# Editing a minibinder against an HDOD domain-containing protein

The target is an HDOD domain-containing protein from Gammaproteobacteria.

Target sequence: MERPPSDPHHSRLQEILHLPPLPAVAYQLLREVTSEDVDIRRLTGLIEQDPGLAARIVGIANSAYFARQREIHQVEDAITRVLGLNIVRGLAIGIALSKPFDVSACPEFELSRYWYRAFVSANLANALGPHLELETDLRECLFLAGLVHNLGQLVLVHAFPSRMADVFRQKQANPGESLLTLESQVLAMTEMQAGTLIGKRWKLPRCVTHTIQYRHEPNLAGRYELAVQTVAICSRAAEALYDDPDQAQLQLDDFGDHPSALTQEMLDDIMHKARHNDAQYRALAESIGTQEPPA

Starting binder sequence: DKKEAFKEEIENTVELFKDIVSEAEYNRLEYFAALFDIWVEDPEFDDEDEEEMAELFQEFEDFVDEVEERREERRR

All structures and binding effects here are computed predictions, not laboratory measurements.

## The middle of helix 2 and the following loop

Round 1 makes A34L in the binder's second helix, where the alanine rests against target L197. The model expects binding to rise, and the variant becomes the incumbent, the best design so far and the base for further edits. The leucine keeps the old contact and also reaches target L13, Q14 and L17. It probably fills a hydrophobic space too large for alanine, outweighing a backbone hydrogen bond lost between binder K18 and target H9.

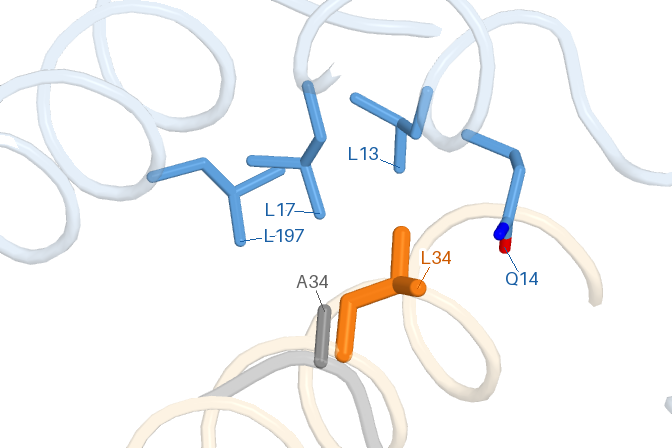
A34L beside target L13, Q14, L17 and L197, with the old side chain gray, the new one orange and target residues blue. Only one of the repeated predictions is pictured each time, with dashes for its possible hydrogen bonds; only those that persist from model to model count as bonds in the text.

Round 2 tries L35V+E44A. Binder L35 lies against target L197 and K200, while E44, in the following loop, forms a salt bridge with target K203. Next to the incumbent, this variant is predicted to bind far worse. The valine touches only K200, the alanine has no lasting partner, the binder shifts, and its Y31 leaves target L197. Valine's shorter reach and the missing charge are both plausible causes.

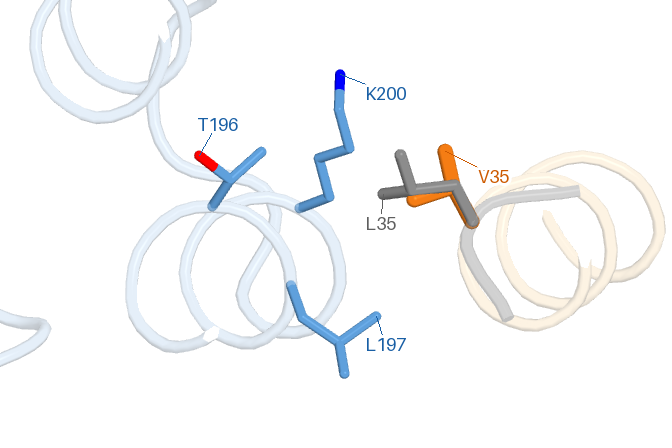
L35V with target T196, L197 and K200.

Round 3 makes L35D+D42E, changing the same leucine and another loop acid paired with target K203. In the model, these edits are a large setback for binding. No reliable bound arrangement emerges, so there are no new contacts to read. Burying a charged aspartate against target L197 would probably be costly, though D42E may contribute.

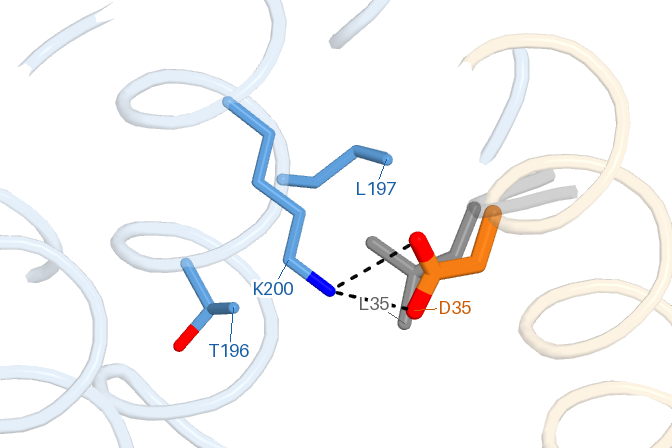
L35D with target T196, L197 and K200.

## Across the three helices

Round 4 combines V14Q+E44Q+E59F. Binder V14 has no stable target contact, E44 pairs with target K203, and E59 leans on and hydrogen-bonds to target Y214. The model expects binding to fall sharply. None of the new residues holds a contact, and binder E23 loses its salt bridge to target R12. Removing two engaged acids may account for this, although V14Q could also disturb the binder's own fold.

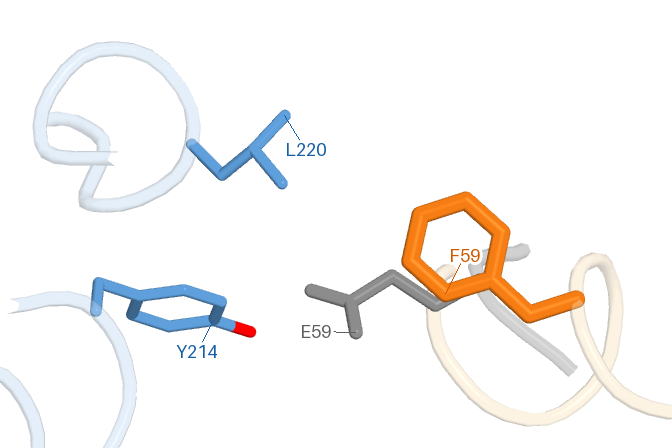
E59F with target Y214 and L220.

Round 5 tries E30Q+Y31E. Binder E30 touches target S11, while Y31 lies across target Q193, T196 and L197 and hydrogen-bonds to Q213. Compared with the incumbent, the variant binds far worse in the prediction. The model cannot place it with confidence. Y31E is the likelier culprit, since it trades a broad aromatic surface for a charge, but the pair does not separate the two effects.

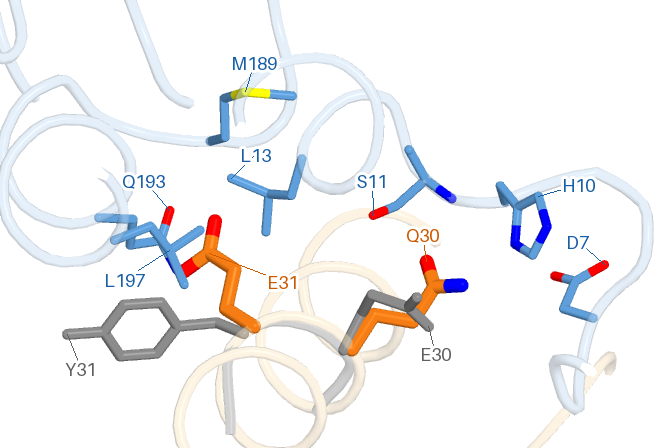
E30Q+Y31E laid onto the earlier design's pose, near target S11, L13, Q193 and L197.

Round 6 makes E15N+E30H+E44Y. Binder E15 has no regular partner, E30 meets target S11, and E44 bridges to target K203. Together these edits are a major setback for predicted binding. The histidine hydrogen-bonds to target S11 and touches Q14 as well, while neither the asparagine nor the tyrosine engages the target. The lost loop salt bridge may outweigh the histidine's added contacts.

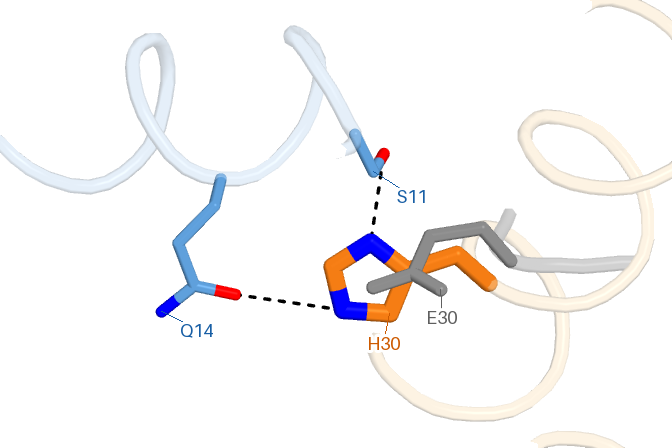
E30H with target S11 and Q14.

Round 7 places E48Y+L56Y in helix 3. Binder E48 lies against target R206 in a salt bridge, and L56 only grazes target Q213 and Y214. The model expects a steep fall in binding. Binder Y48 meets target R206, H210 and Y224, with a hydrogen bond to H210, and Y56 hydrogen-bonds to target Q213 and Y214. However, the salt bridge is gone and binder E52 loses touch with H210. Charge pairing may matter more here than extra aromatic surface.

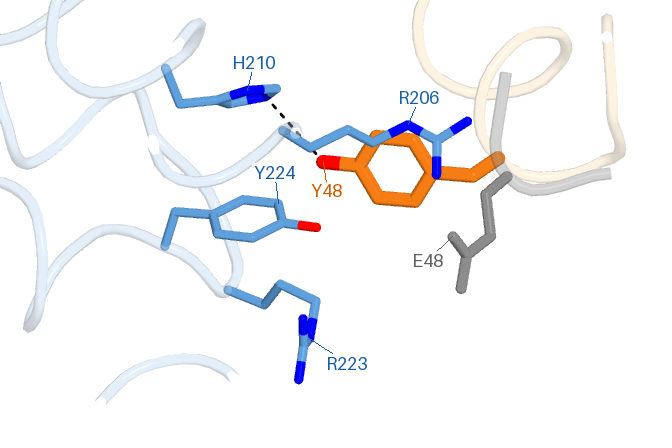
E48Y with target R206, H210, R223 and Y224.

## The first half of helix 2

Round 8 makes Y31G alone, removing the side chain that contacts target Q193, T196, L197 and Q213. Next to the incumbent, the variant is predicted to bind much worse. The glycine holds no contact, and the binder moves on the target. This isolates position 31 as round 5 could not: the tyrosine probably helps seat the helix, though glycine's flexibility may also weaken the helix itself.

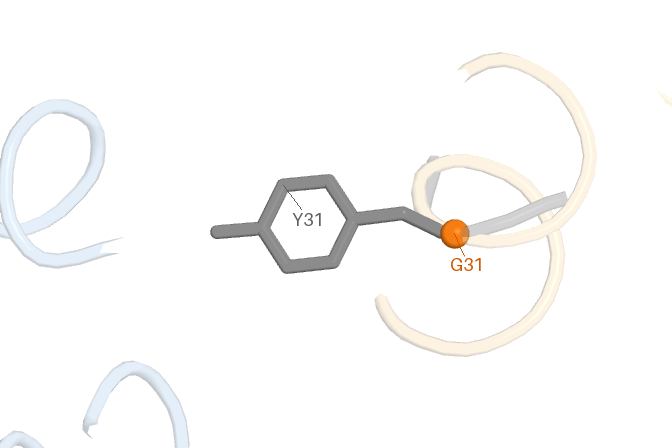
Y31G with the old binder laid onto the new pose and no target residue close enough to draw.

Round 9 tries E23K. The glutamate forms a salt bridge with target R12 and rests on A188. In this binder, the charge reversal is a large setback for modelled binding. The lysine finds no lasting partner, and a firmer contact between binder I38 and target L197 does not compensate. A positive side chain is probably unwelcome near the arginine.

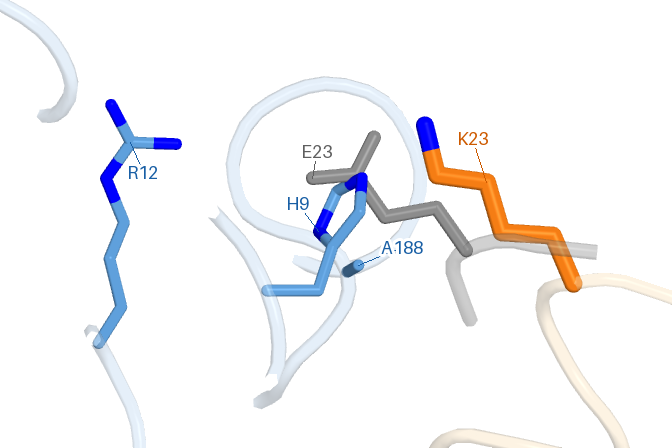
E23K with target H9, R12 and A188.

Round 10 makes E23F+D42E, replacing that glutamate and lengthening an acid paired with target K203. The model expects binding to drop substantially. The phenylalanine keeps target A188 but not R12. Binder E42 still pairs with K203 and I38 settles against target L197, but binder E44 loses its salt bridge and Y31 its hydrogen bond to target Q213. The result fits a preference for an acid at position 23, although D42E may share the blame.

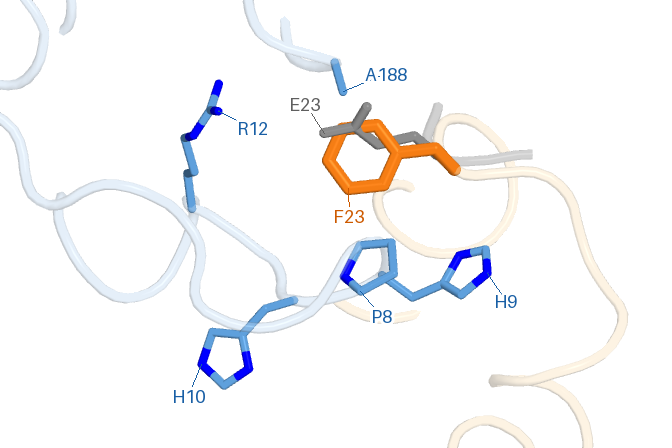
E23F with target P8, H9, H10, R12 and A188.

## The acids of helix 3 and outlying positions

Round 11 combines L35M+E44L+E52L. Binder L35 contacts target L197 and K200, E44 pairs with target K203, and E52 bridges target K200 and R206 while touching H210. Against the incumbent, predicted binding is far worse. The model finds no dependable placement. Removing two acids that face a positively charged surface is a plausible cause, and the methionine's effect remains unknown.

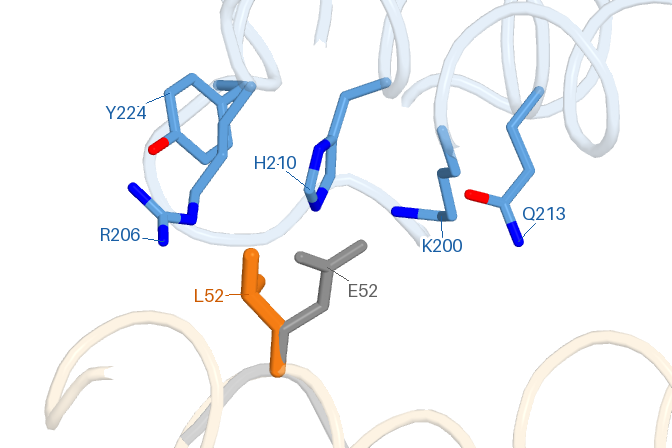
E52L laid onto the earlier design's pose, with target K200, R206, H210, Q213 and Y224.

Round 12 tries Y26F+E48N. Binder Y26 touches and hydrogen-bonds to target D7, and E48 pairs with target R206. These edits are a severe setback for computed binding. The phenylalanine, lacking a hydroxyl, lies against target H9 instead, and the asparagine only brushes R206. Binder E30 gains a hydrogen bond to target Q14, apparently too little to offset the losses. As in round 7, an uncharged residue at position 48 accompanies a poorer prediction.

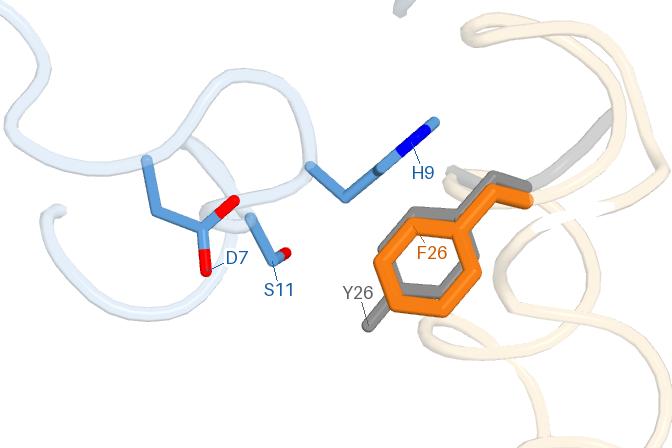
Y26F with target D7, H9 and S11.

Round 13 makes E15D+K18H+D49S. In the incumbent, E15 and K18 have no stable target contacts, while D49 forms a salt bridge with target R206. The model expects binding to fall a long way. The new aspartate grazes target M1, the histidine stays unengaged, and the serine hydrogen-bonds to R206. Binder E44 also loses target K203. Weaker charge pairing is a likely reason, since a hydroxyl only partly substitutes for a carboxylate.

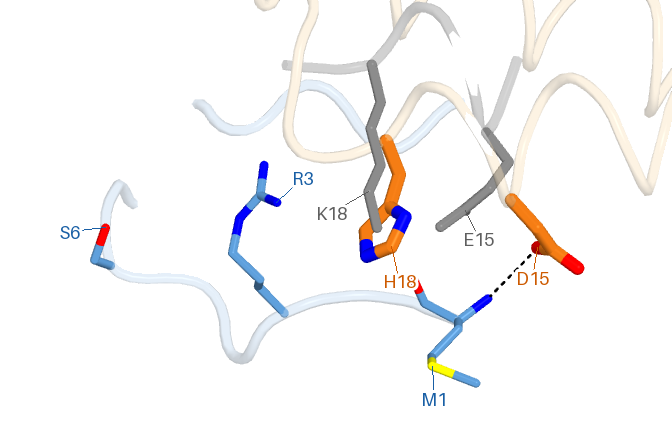
E15D+K18H with target M1, R3 and S6.

Round 14 tries E15T+E23W+E52Y. Binder E15 is unengaged, E23 contacts target R12 and A188, and E52 contacts target K200, R206 and H210. Next to the incumbent, the variant is expected to bind far worse. The threonine finds no partner, the tryptophan lies against target P5 and R163, and the tyrosine meets target K200, Q213 and Y214, hydrogen-bonding to Q213. Binder Y31 loses both its own bond to Q213 and its contact with target T196. The large rings seem to cost salt bridges while unsettling Y31.

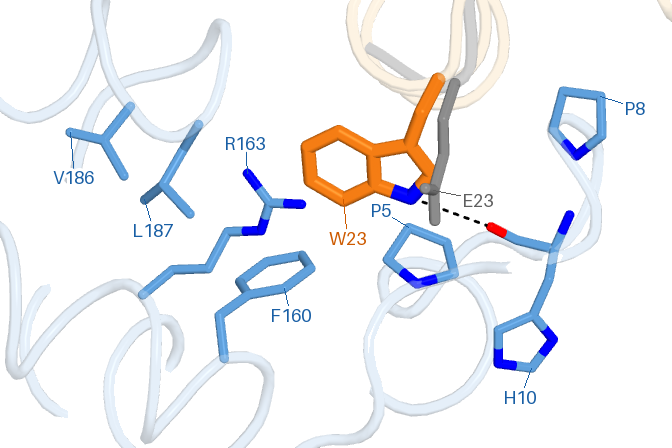
E23W with the old binder laid onto the new pose, near target P5, P8, F160 and R163.

## Along the length of helix 2

Round 15 makes E30L+I38L on an incumbent that still carries only A34L. Binder E30 touches target S11, and I38 only skims target L197, K200 and R201. The pair is an improvement for predicted binding, and both edits are carried forward. Binder L30 now rests on target Q14, and L38 sits against target K200 and R201. Leucine may fit the hydrocarbon stems of these side chains better, and it favors helices, but neither edit can be credited alone.

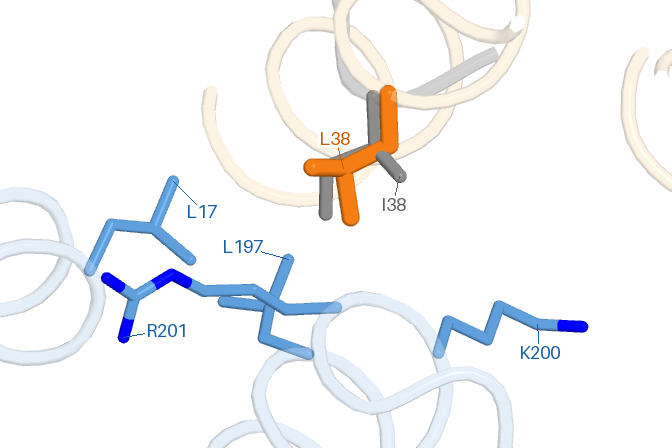
I38L with target L17, L197, K200 and R201.

Round 16 combines E15Q+A24V+F32Y. Of these binder residues, only A24 has a consistent partner, target A188. The model expects binding to rise, and all three edits join the incumbent. The valine still touches A188, while the glutamine and tyrosine have no lasting target contacts. Valine may fit more snugly, but the unchanged contacts do not explain the gain.

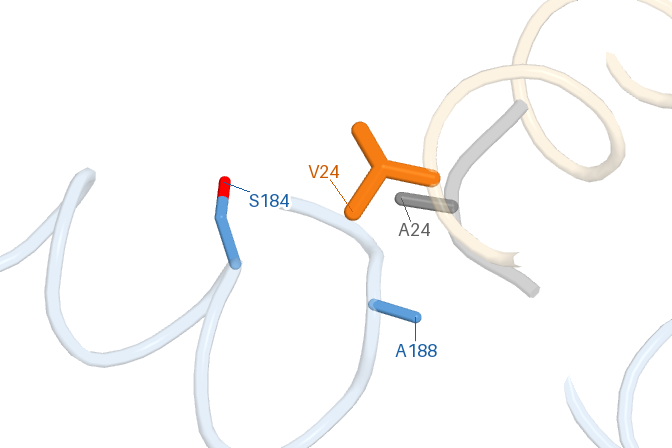
A24V with target S184 and A188.

## The interface as a whole

The best design carries E15Q+A24V+E30L+F32Y+A34L+I38L. It is predicted to bind far better than the starting binder, and the model is confident of its interface.

Final binder sequence: DKKEAFKEEIENTVQLFKDIVSEVEYNRLLYYALLFDLWVEDPEFDDEDEEEMAELFQEFEDFVDEVEERREERRR

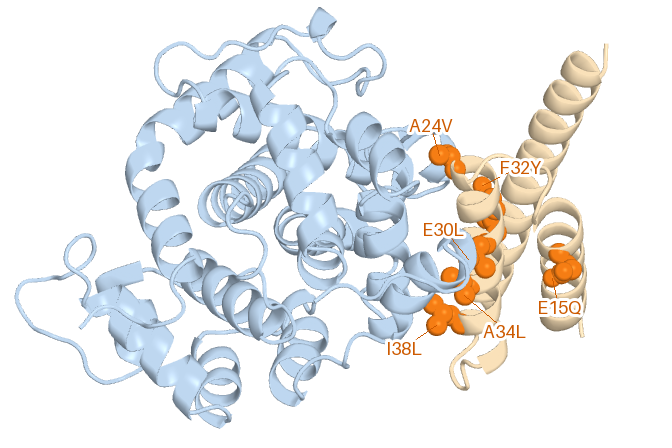
The whole final complex, with the target pale blue, the binder pale orange and side chains that differ from the start as orange spheres.

The predictions favor a hydrophobic face on binder helix 2. Y31 spans target Q193, T196 and L197 and hydrogen-bonds to Q213, while L34 fills the space among target L13, Q14, L17 and L197. Single edits support both choices. Leucines at binder positions 30, 35 and 38 extend this face, and V24 covers target A188, though the evidence for these comes from combined edits.

Beside that face, the predictions favor acids. Binder D42 and E44 pair with target K203, binder D46, E48, D49 and E52 surround target R206, and E52 also reaches target K200. Binder E59 hydrogen-bonds to target Y214. Glutamate is also favored at binder position 23, although in the final model it touches target H9 and A188 without the R12 salt bridge, so that bridge may not be its whole contribution.

The predictions argue against stripping the ring from binder position 31, putting a positive charge at 23, or shortening or charging the leucine at 35. They also disfavor variants that trade salt-bridging acids for neutral or aromatic residues, even when new contacts appear. In the model, this target rewards modest hydrophobic adjustments along helix 2 that leave the charge pairs of the loop and helix 3 intact.